Replacements in an antibody Fv against a DUF4404 family protein

Target, a DUF4404 family protein from Burkholderiales: MSQVDRLIEQHILESESHLRHIDELMDQARETSAPLHPALQARLSEIDQMRQAVADDLAGLRMDTGSGDPVQVRSTLQTLGAELEKALAAVMDTGRH

Starting Fv, with heavy and light chains each numbered sequentially: VH: QVQLQQPGAELVQPGTSVRLSCKASGYSFTDGPIHWVKQRPGQGLEWIGEILPFNGDTNYNEKFKTKATLTVDKSSSTAYMQLSSLTSEDSAVYYCTRRFSTKSEMGYWGQGTLVTVSA VL: DIQMTQSPASLSASVGETVTITCRASGNIRVFLAWYQQKQGKSPQLLVYNAKNLADGVPSRFSGSESGTQYSLKINSLQPEDFGSYYCQHKALSGSTFGSGTKLELK

Structure prediction before any mutation:
């Protein structure tokens, strides 16, 4: 395995971990008992749309059939996770009160 | 119907600040972000930033982080952008704009406010 | 982070001609690209979203396409009302970048 192949594999593994974390957070959002504010619902839908696009890129990288950039895929998933955590914090604050 | 109402013009002096308004109607103000866009005469569009009226969250273009401050007043359904330390480079038309609620495109635009910074 | 390189900066054409305007993204932006038309003295208007989908009310002579990181807006059989400026836009989750614009002028 070349040094380039090893670095690509590392990015793919990290991206898969970020994607699992995003999926866990999305599941938490679905389990809230209160209706979401339309702005939060729209934000979660936007995150999910971008998640699906990046997940398709990640699958292509794993199968060596996609045009995705491993570094960009990982950084995009990190951004999605951070934005999702912000959205969930807003949901949790509404639910506590 | 969705409308974003902006004053037509502001004439201001260098070194001062100005607060531009964008009054929304025809939809629930808190349902999605308001974006701000700059266009200098004869030049292209620059994205300044966005604000989500629901919770006040903002995102700024790094170029504008010290120039622009975005706020909202939910009771009047009005978004504001304050431009500070005005120079001639700030003379431009400033648009507020909103995307469709289920899409990420900017589909509704105000008429724009022409800011003129005169010496 | 993503930069949008739009070309040409200006374009002269006659009514009835077909023109193509391009934007190139500095990274993979998939379908998250829009095209806007701005007539002189007016607010921008959405033409195309998600790279290829026409906005409501946009004539079928407009079409968007993508190939890799290059995106094109094609206008078949130009009409007098098509002259003006055109902008691409990449929309990210927490930000947005416009191309530099193309001014389409009557020859």
């Amino acid at each position: 395995m070349s040094q380039v192949d090893r670095l690509i594999e590392q990015h793919i593994l990290e991206s898969e971990s970020h994607l699992r974390h995003i999926d866990e957070l999305m599941d938490q959002a679905r389990e809230t008992s209160a209706p979401l504010h339309p702005a939060l619902q729209a934000r979660l839908s936007e995150i999910d749309q971008m998640r699906q696009a990046v997940a398709d890129d990640l699958a292509g990288l794993r199968m060596d059939t996609g045009s995705g950039d491993p570094v960009q895929v990982r950084s995009t998933l990190q951004t999605l996770g951070a934005e999702l955590e912000k959205a969930l914090a807003a949901v949790m604050d509404t639910g506590r009160h | 119907q969705v409308q974003l109402q902006q004053p037509g013009a502001e004439l201001v002096q260098p070194g001062t600040s100005v607060r531009l308004s964008c009054k929304a109607s025809g939809y629930s103000f808190t349902d999605g972000p308001i974006h701000w866009v700059k266009q200098r005469p004869g030049q292209g569009l620059e994205w300044i930033g966005e604000i989500l009226p629901f919770n006040g969250d903002t995102n700024y273009n790094e170029k504008f982080k010290t120039k622009a401050t975005l706020t909202v007043d939910k009771s009047s359904s009005t978004a504001y952008m304050q431009l500070s330390s005005l120079t001639s480079e700030d003379s431009a038309v400033y648009y507020c704009t909103r995307r469709f609620s289920t899409k990420s495109e900017m589909g509704y635009w105000g008429q724009g406010t022409l800011v003129t910074v005169s010496a | 982070d993503i930069q949008m390189t739009q070309s040409p900066a200006s374009l002269s054409a006659s009514v009835g001609e077909t023109v193509t305007i391009t934007c190139r993204a500095s990274g993979n932006i998939r379908v998250f690209l829009a095209w806007y038309q701005q007539k002189q003295g007016k607010s921008p208007q959405l033409l195309v979203y998600n790279a290829k989908n026409l906005a409501d009310g946009v004539p079928s002579r407009f079409s968007g396409s993508e190939s890799g990181t290059q995106y094109s807006l094609k206008i078949n059989s130009l009409q007098p009302e098509d002259f003006g400026s055109y902008y691409c836009q990449h929309k990210a989750l927490s930000g947005s970048t416009f191309g530099s614009g193309t001014k389409l002028e009557l020859k």

All structures and effects on binding described here were computed, and none was measured in a laboratory.

1. The first replacement, heavy S28T, changed a CDR-H1 serine that had no stable contact with the target. With S28T introduced, the predicted affinity held steady. Threonine made no lasting contact either, so its extra methyl group probably had nothing to rest against. The starting design was kept.

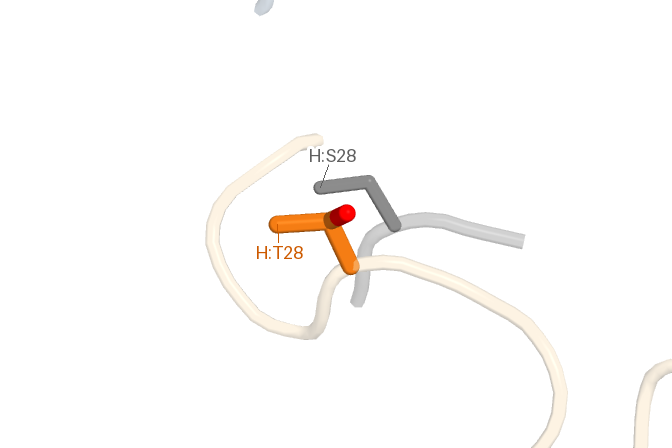
Heavy S28T, with the old side chain gray and the new one orange; target residues, blue in other close-ups, are too distant to appear. Only one of the repeated predictions is pictured each time, with dashes for its possible hydrogen bonds; the text goes by what most predictions agree on, which may be fewer bonds.

2. Heavy E105S removed a negative charge from a CDR-H3 position that did not consistently touch the target. It likely made the Fv a looser binder than the best design so far, and was set aside. The variant could not be placed reliably on the target, and the contacts did not explain why.

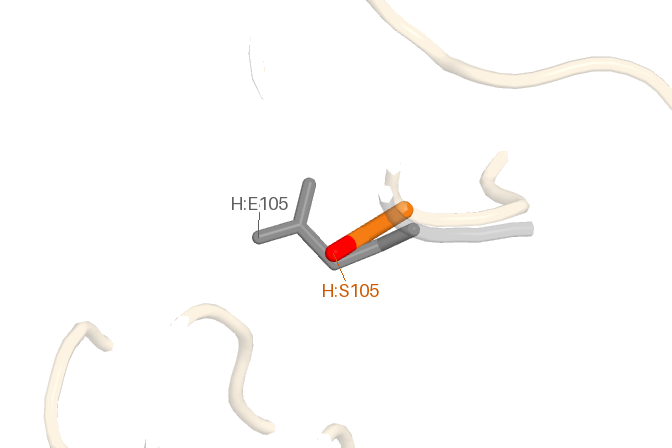
Heavy E105S, with no target residue near enough to draw.

3. Light R30S shortened a CDR-L1 arginine that lay against target A53 and formed a salt bridge with target D57. The variant was annotated as probably a worse binder. No dependable binding geometry emerged. Serine was presumably too short to cover this part of the helix, and it offered no charge to pair with the aspartate.

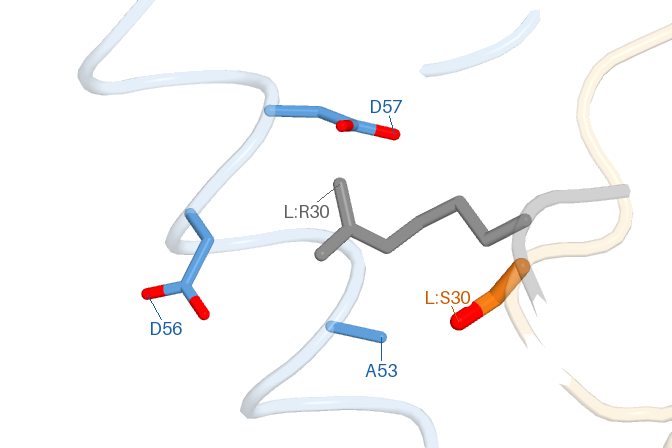
Light R30S, laid onto the earlier design's pose, with target A53, D56 and D57.

4. Light K91R exchanged one basic residue for another in CDR-L3, where the lysine formed a salt bridge with target E46. Following K91R, the Fv was predicted to bind about as strongly as before. Arginine made the same salt bridge, suggesting that either positive group served in this background. Lysine was retained.

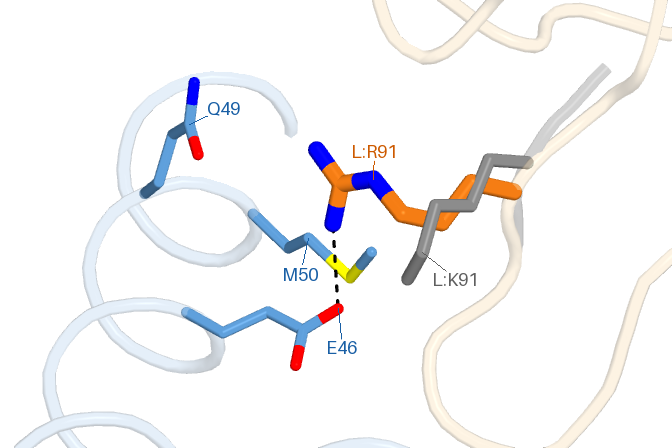
Light K91R with target E46, Q49 and M50.

5. Light R30H put an imidazole ring in place of the arginine that touched target A53 and paired with target D57. Applied to this Fv, it was predicted to be neutral for binding. Histidine rested on target A53, V54 and D57 and hydrogen-bonded to D57, while heavy L52 lost its contact with target A39. The broader packing and hydrogen bond may have offset the missing salt bridge. Arginine stayed.

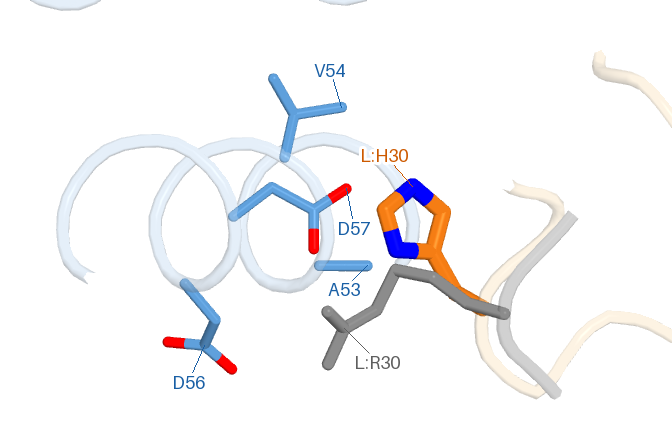
Light R30H with target A53, V54, D56 and D57.

6. This variant combined heavy T30Q and light N28Q. Heavy T30 had hydrogen-bonded to target H37, and light N28 to target D57, with a further backbone hydrogen bond to target Q72. Note on the pair: predicted binding went down. The modelled complex was too uncertain to assign new contacts. The longer glutamines may have misplaced their polar groups, but neither replacement was tested alone.

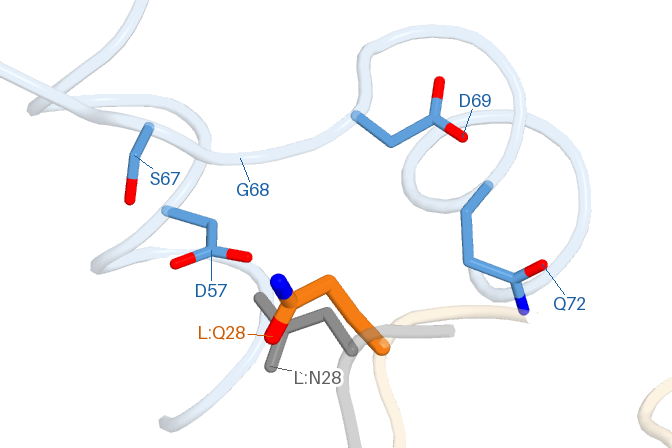
Light N28Q with target D57, S67, G68, D69 and Q72.

7. Heavy G32L added a hydrophobic side chain at a CDR-H1 glycine that had no persistent target contact. With G32L introduced, the computed affinity rose. Leucine only grazed target A42, but heavy T102 in CDR-H3 now also rested on that alanine. The gain may have come from neighbouring loops settling around this small nonpolar residue. This variant became the best design so far.

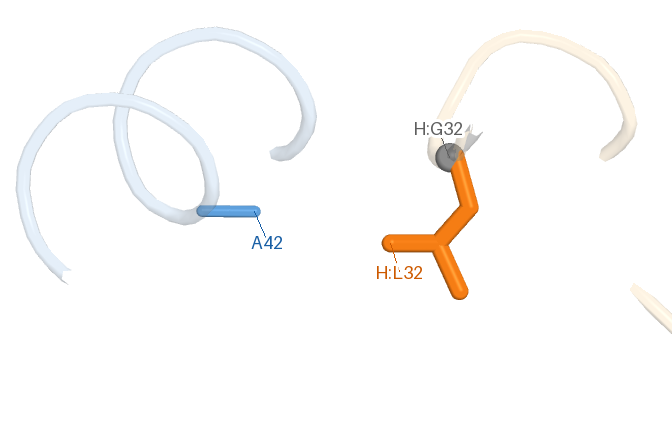
Heavy G32L with target A42.

8. Light R30Y replaced an arginine that now lay along target A53, V54 and D57 and kept its salt bridge to D57. It likely made the Fv neither tighter nor looser than the best design so far. Tyrosine covered the same residues and hydrogen-bonded to target D57. As with histidine, a polar ring seemed an adequate substitute at this stage, but it was not carried forward.

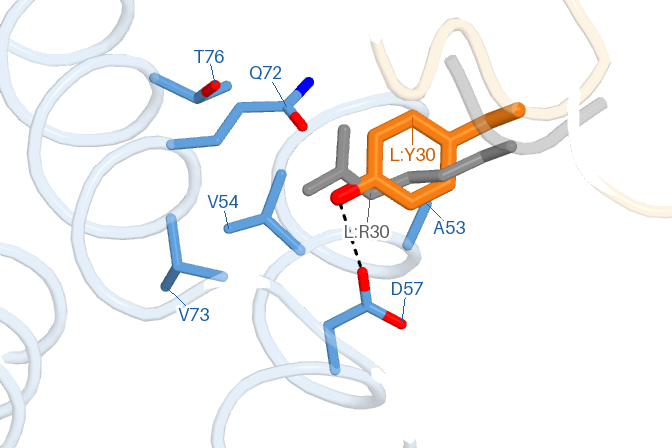
Light R30Y with target A53, V54, D57, Q72, V73 and T76.

9. Heavy K103P and heavy E105S were made together in CDR-H3. The lysine had just brushed target Q49, and the glutamate had no regular partner on the target. The pair was annotated as probably giving a better binder. Neither new residue held a target contact, and heavy T102 lost its packing on target A42, so the contacts did not explain the gain. Proline may have restricted the loop to a favourable shape, but it was never tested alone, and E105S alone had been tried only in the starting design. Both replacements were carried forward.

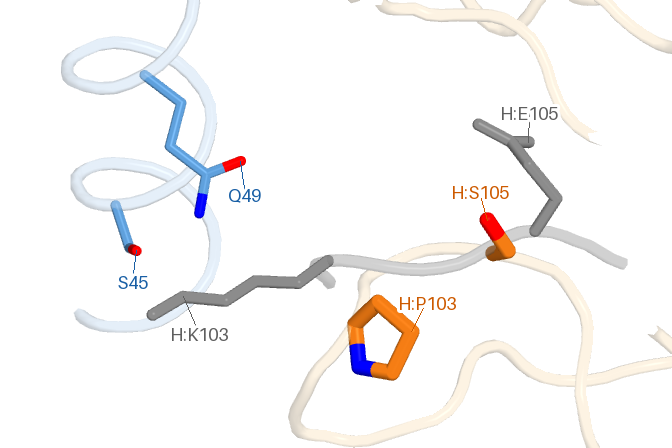
Heavy K103P and heavy E105S with target S45 and Q49.

10. Light V31R placed a long, basic side chain at a CDR-L1 position where valine had no stable target contact. Following V31R, the Fv was expected to bind more strongly. The arginine made only marginal contact with target A53 and formed no salt bridge. Extra positive charge in the loop facing target D57 may have helped from a distance. This variant became the best design so far.

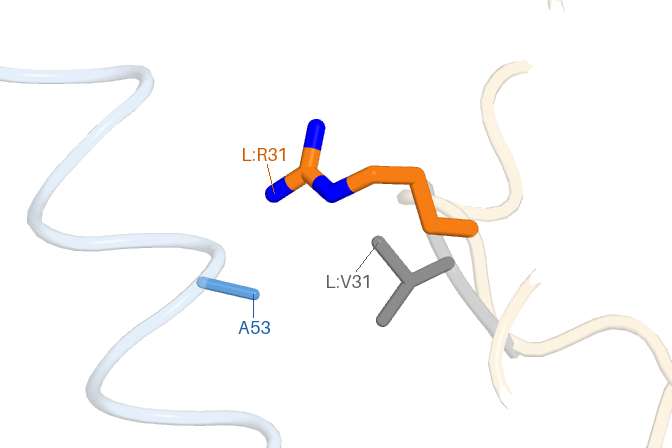
Light V31R with target A53.

11. Light G95S changed a CDR-L3 glycine that did not regularly engage the target. Applied to this Fv, the replacement was predicted to be neutral for binding. The new serine found no lasting partner, although neighbouring light S94 gained a hydrogen bond to target E83. That bond may have done little more than replace bonds to water. Glycine was kept.

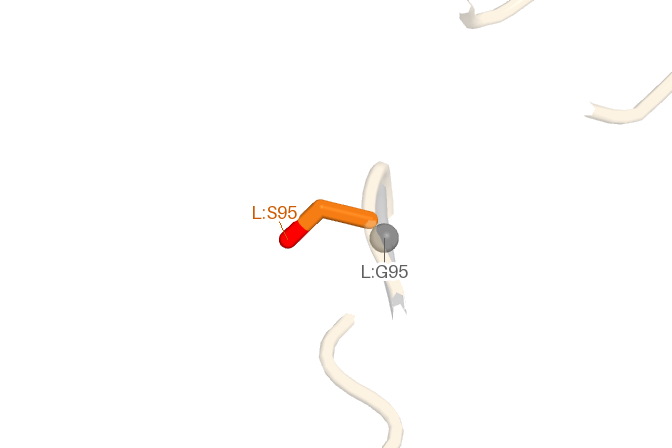
Light G95S, with no target residue close enough to show.

12. Heavy S28T was repeated on the best design so far, where the serine still lacked a consistent target contact. Note on S28T: predicted binding stayed put. Threonine again made no stable contact, and heavy T30 lost its hydrogen bond to target H37, which suggested that this bond contributed little. The replacement was not kept.

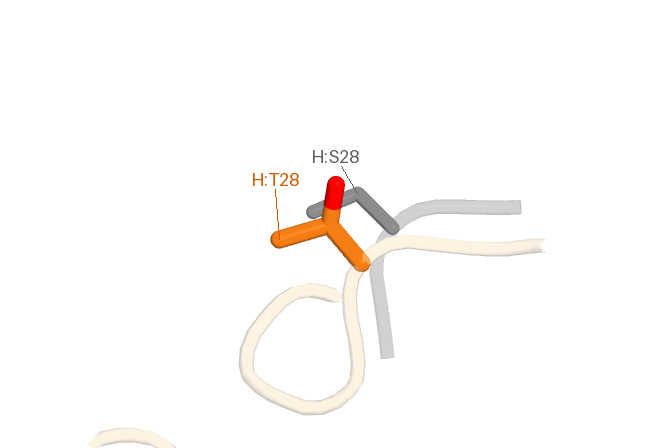
Heavy S28T, with no target residue within drawing range.

13. Light R30Y was combined with light K91R. Light R30 lay along target A53, V54 and D57, formed a salt bridge with D57 and by now also hydrogen-bonded to target Q72; light K91 paired with target E46. With both introduced, the predicted affinity fell sharply. Light R91 kept the salt bridge to target E46. Light Y30 kept the packing, but had only a hydrogen bond in place of the salt bridge to target D57 and none to target Q72. Light F32 also lost contact with target A53. Each replacement had been neutral earlier, so the cost may have come from their combination, the changed background, or both.

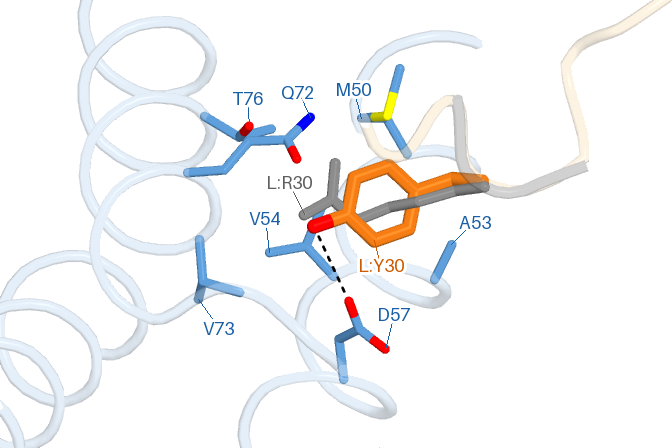
Light R30Y with target M50, A53, V54, D57, Q72, V73 and T76.

14. Heavy R99H replaced the CDR-H3 arginine that formed a salt bridge with target E46. It likely made the Fv a looser binder than the best design so far. Histidine, shorter and mostly uncharged, held no target contact, and light K91 now sat close to the like charge of target R43. The lost ion pair, perhaps with this added repulsion, probably accounted for the drop.

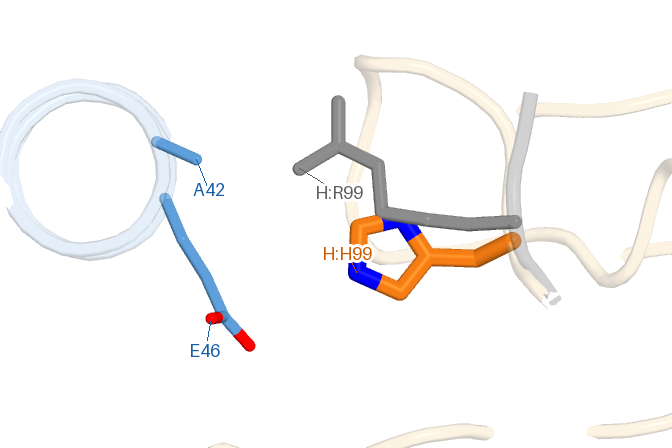
Heavy R99H with target A42 and E46.

15. Heavy D31M and heavy F54V were made together. Heavy D31 in CDR-H1 had rested on target P38, and heavy F54 in CDR-H2 on target H37 and A39. The variant was annotated as probably a far worse binder. It had no trustworthy placement on the target. Valine may have been too small to cover the start of the helix as the aromatic ring had, but its effect could not be separated from that of the methionine.

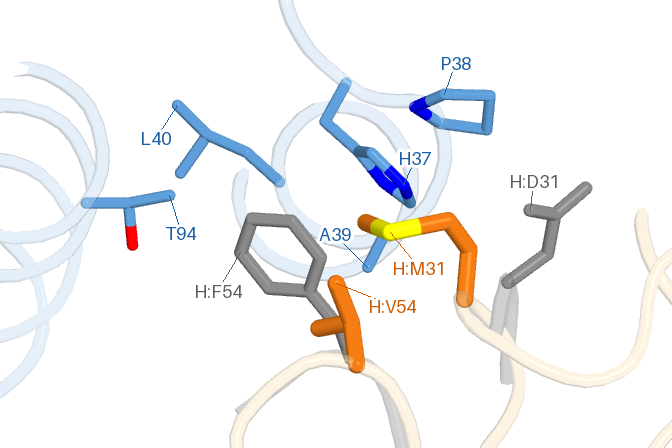
Heavy D31M and heavy F54V, laid onto the earlier design's pose, with target H37, P38, A39, L40 and T94.

16. Heavy F54H substituted a smaller, polar ring for the phenylalanine lying against target H37 and A39. Following F54H, the Fv was predicted to bind more weakly. Histidine kept both contacts and added a hydrogen bond to target H37. The site seemed to prefer a large hydrophobic face, and the new bond may not have repaid the cost of stripping water from histidine.

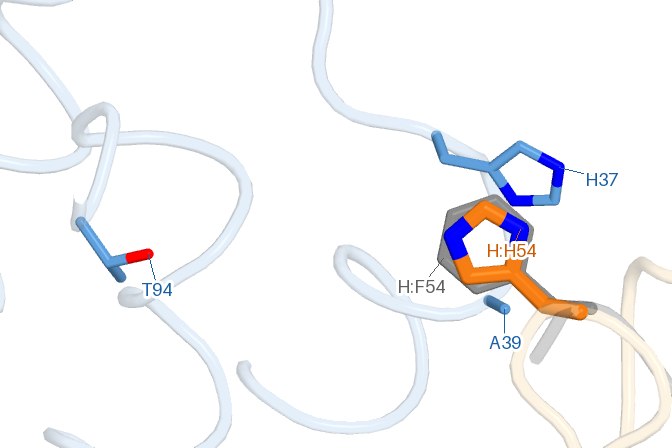
Heavy F54H with target H37, A39 and T94.

17. Light R30Y was tried alone again, replacing the arginine that covered target A53, V54 and D57, paired with D57 and hydrogen-bonded to target Q72. Applied to this Fv, it was predicted to be detrimental to binding. Tyrosine preserved the packing but neither polar interaction. Arginine had gained its bond to target Q72 since variant 8, which may have made it harder to replace. The loss was smaller than in variant 13, suggesting that light K91R had added to the damage there.

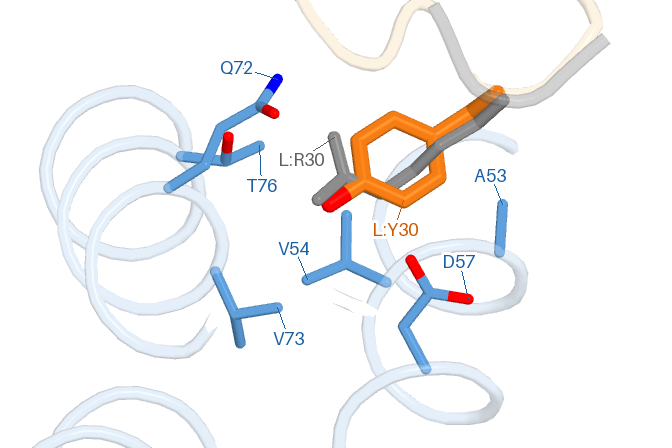
Light R30Y with target A53, V54, D57, Q72, V73 and T76.

The best design overall was variant 10, which carried heavy G32L, K103P and E105S and light V31R. It was predicted to bind far better than the starting Fv, and its interface was modelled with confidence.

Final design: VH: QVQLQQPGAELVQPGTSVRLSCKASGYSFTDLPIHWVKQRPGQGLEWIGEILPFNGDTNYNEKFKTKATLTVDKSSSTAYMQLSSLTSEDSAVYYCTRRFSTPSSMGYWGQGTLVTVSA VL: DIQMTQSPASLSASVGETVTITCRASGNIRRFLAWYQQKQGKSPQLLVYNAKNLADGVPSRFSGSESGTQYSLKINSLQPEDFGSYYCQHKALSGSTFGSGTKLELK

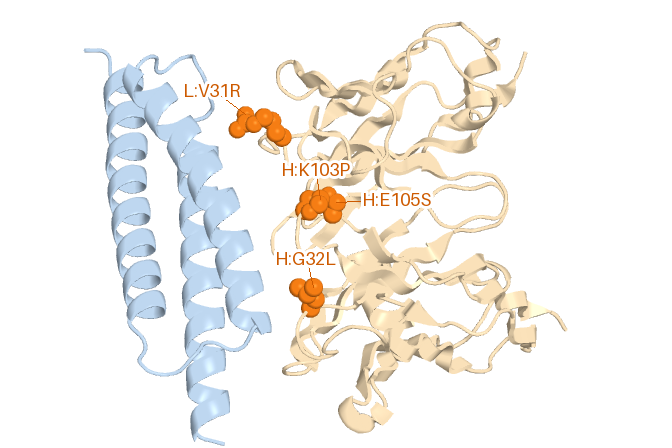
The whole final complex, with the target pale blue, the binder pale orange and the side chains that differ from the start as orange spheres.

Against this mostly helical site, the predictions favoured positive side chains opposite the acidic residues: heavy R99 and light K91 at target E46, and light R30 at target D57. They also favoured bulky hydrophobic residues on the helix surfaces. Light L93 lay among target R43, E46, I47, M50, L80 and E83, light F32 covered target M50 and A53, and heavy F54 covered target H37 and A39, with heavy L52 also on A39. Of these hydrophobic residues, only heavy F54 was tested by replacement. Short polar residues completed the interface: light N28 at target D57 and Q72, heavy T30 at target H37, and heavy D31 at target P38.

The predicted gains came from loop positions with little or no direct contact, while the main contact residues stayed unchanged. The predictions argued against histidine at heavy 99, a polar ring at heavy 54, serine at light 30, and the paired replacements of variants 6, 13 and 15. Polar rings at light 30 were tolerated only in earlier backgrounds, with tyrosine disfavoured in the final one, so a neutral replacement needed rechecking once other positions had changed.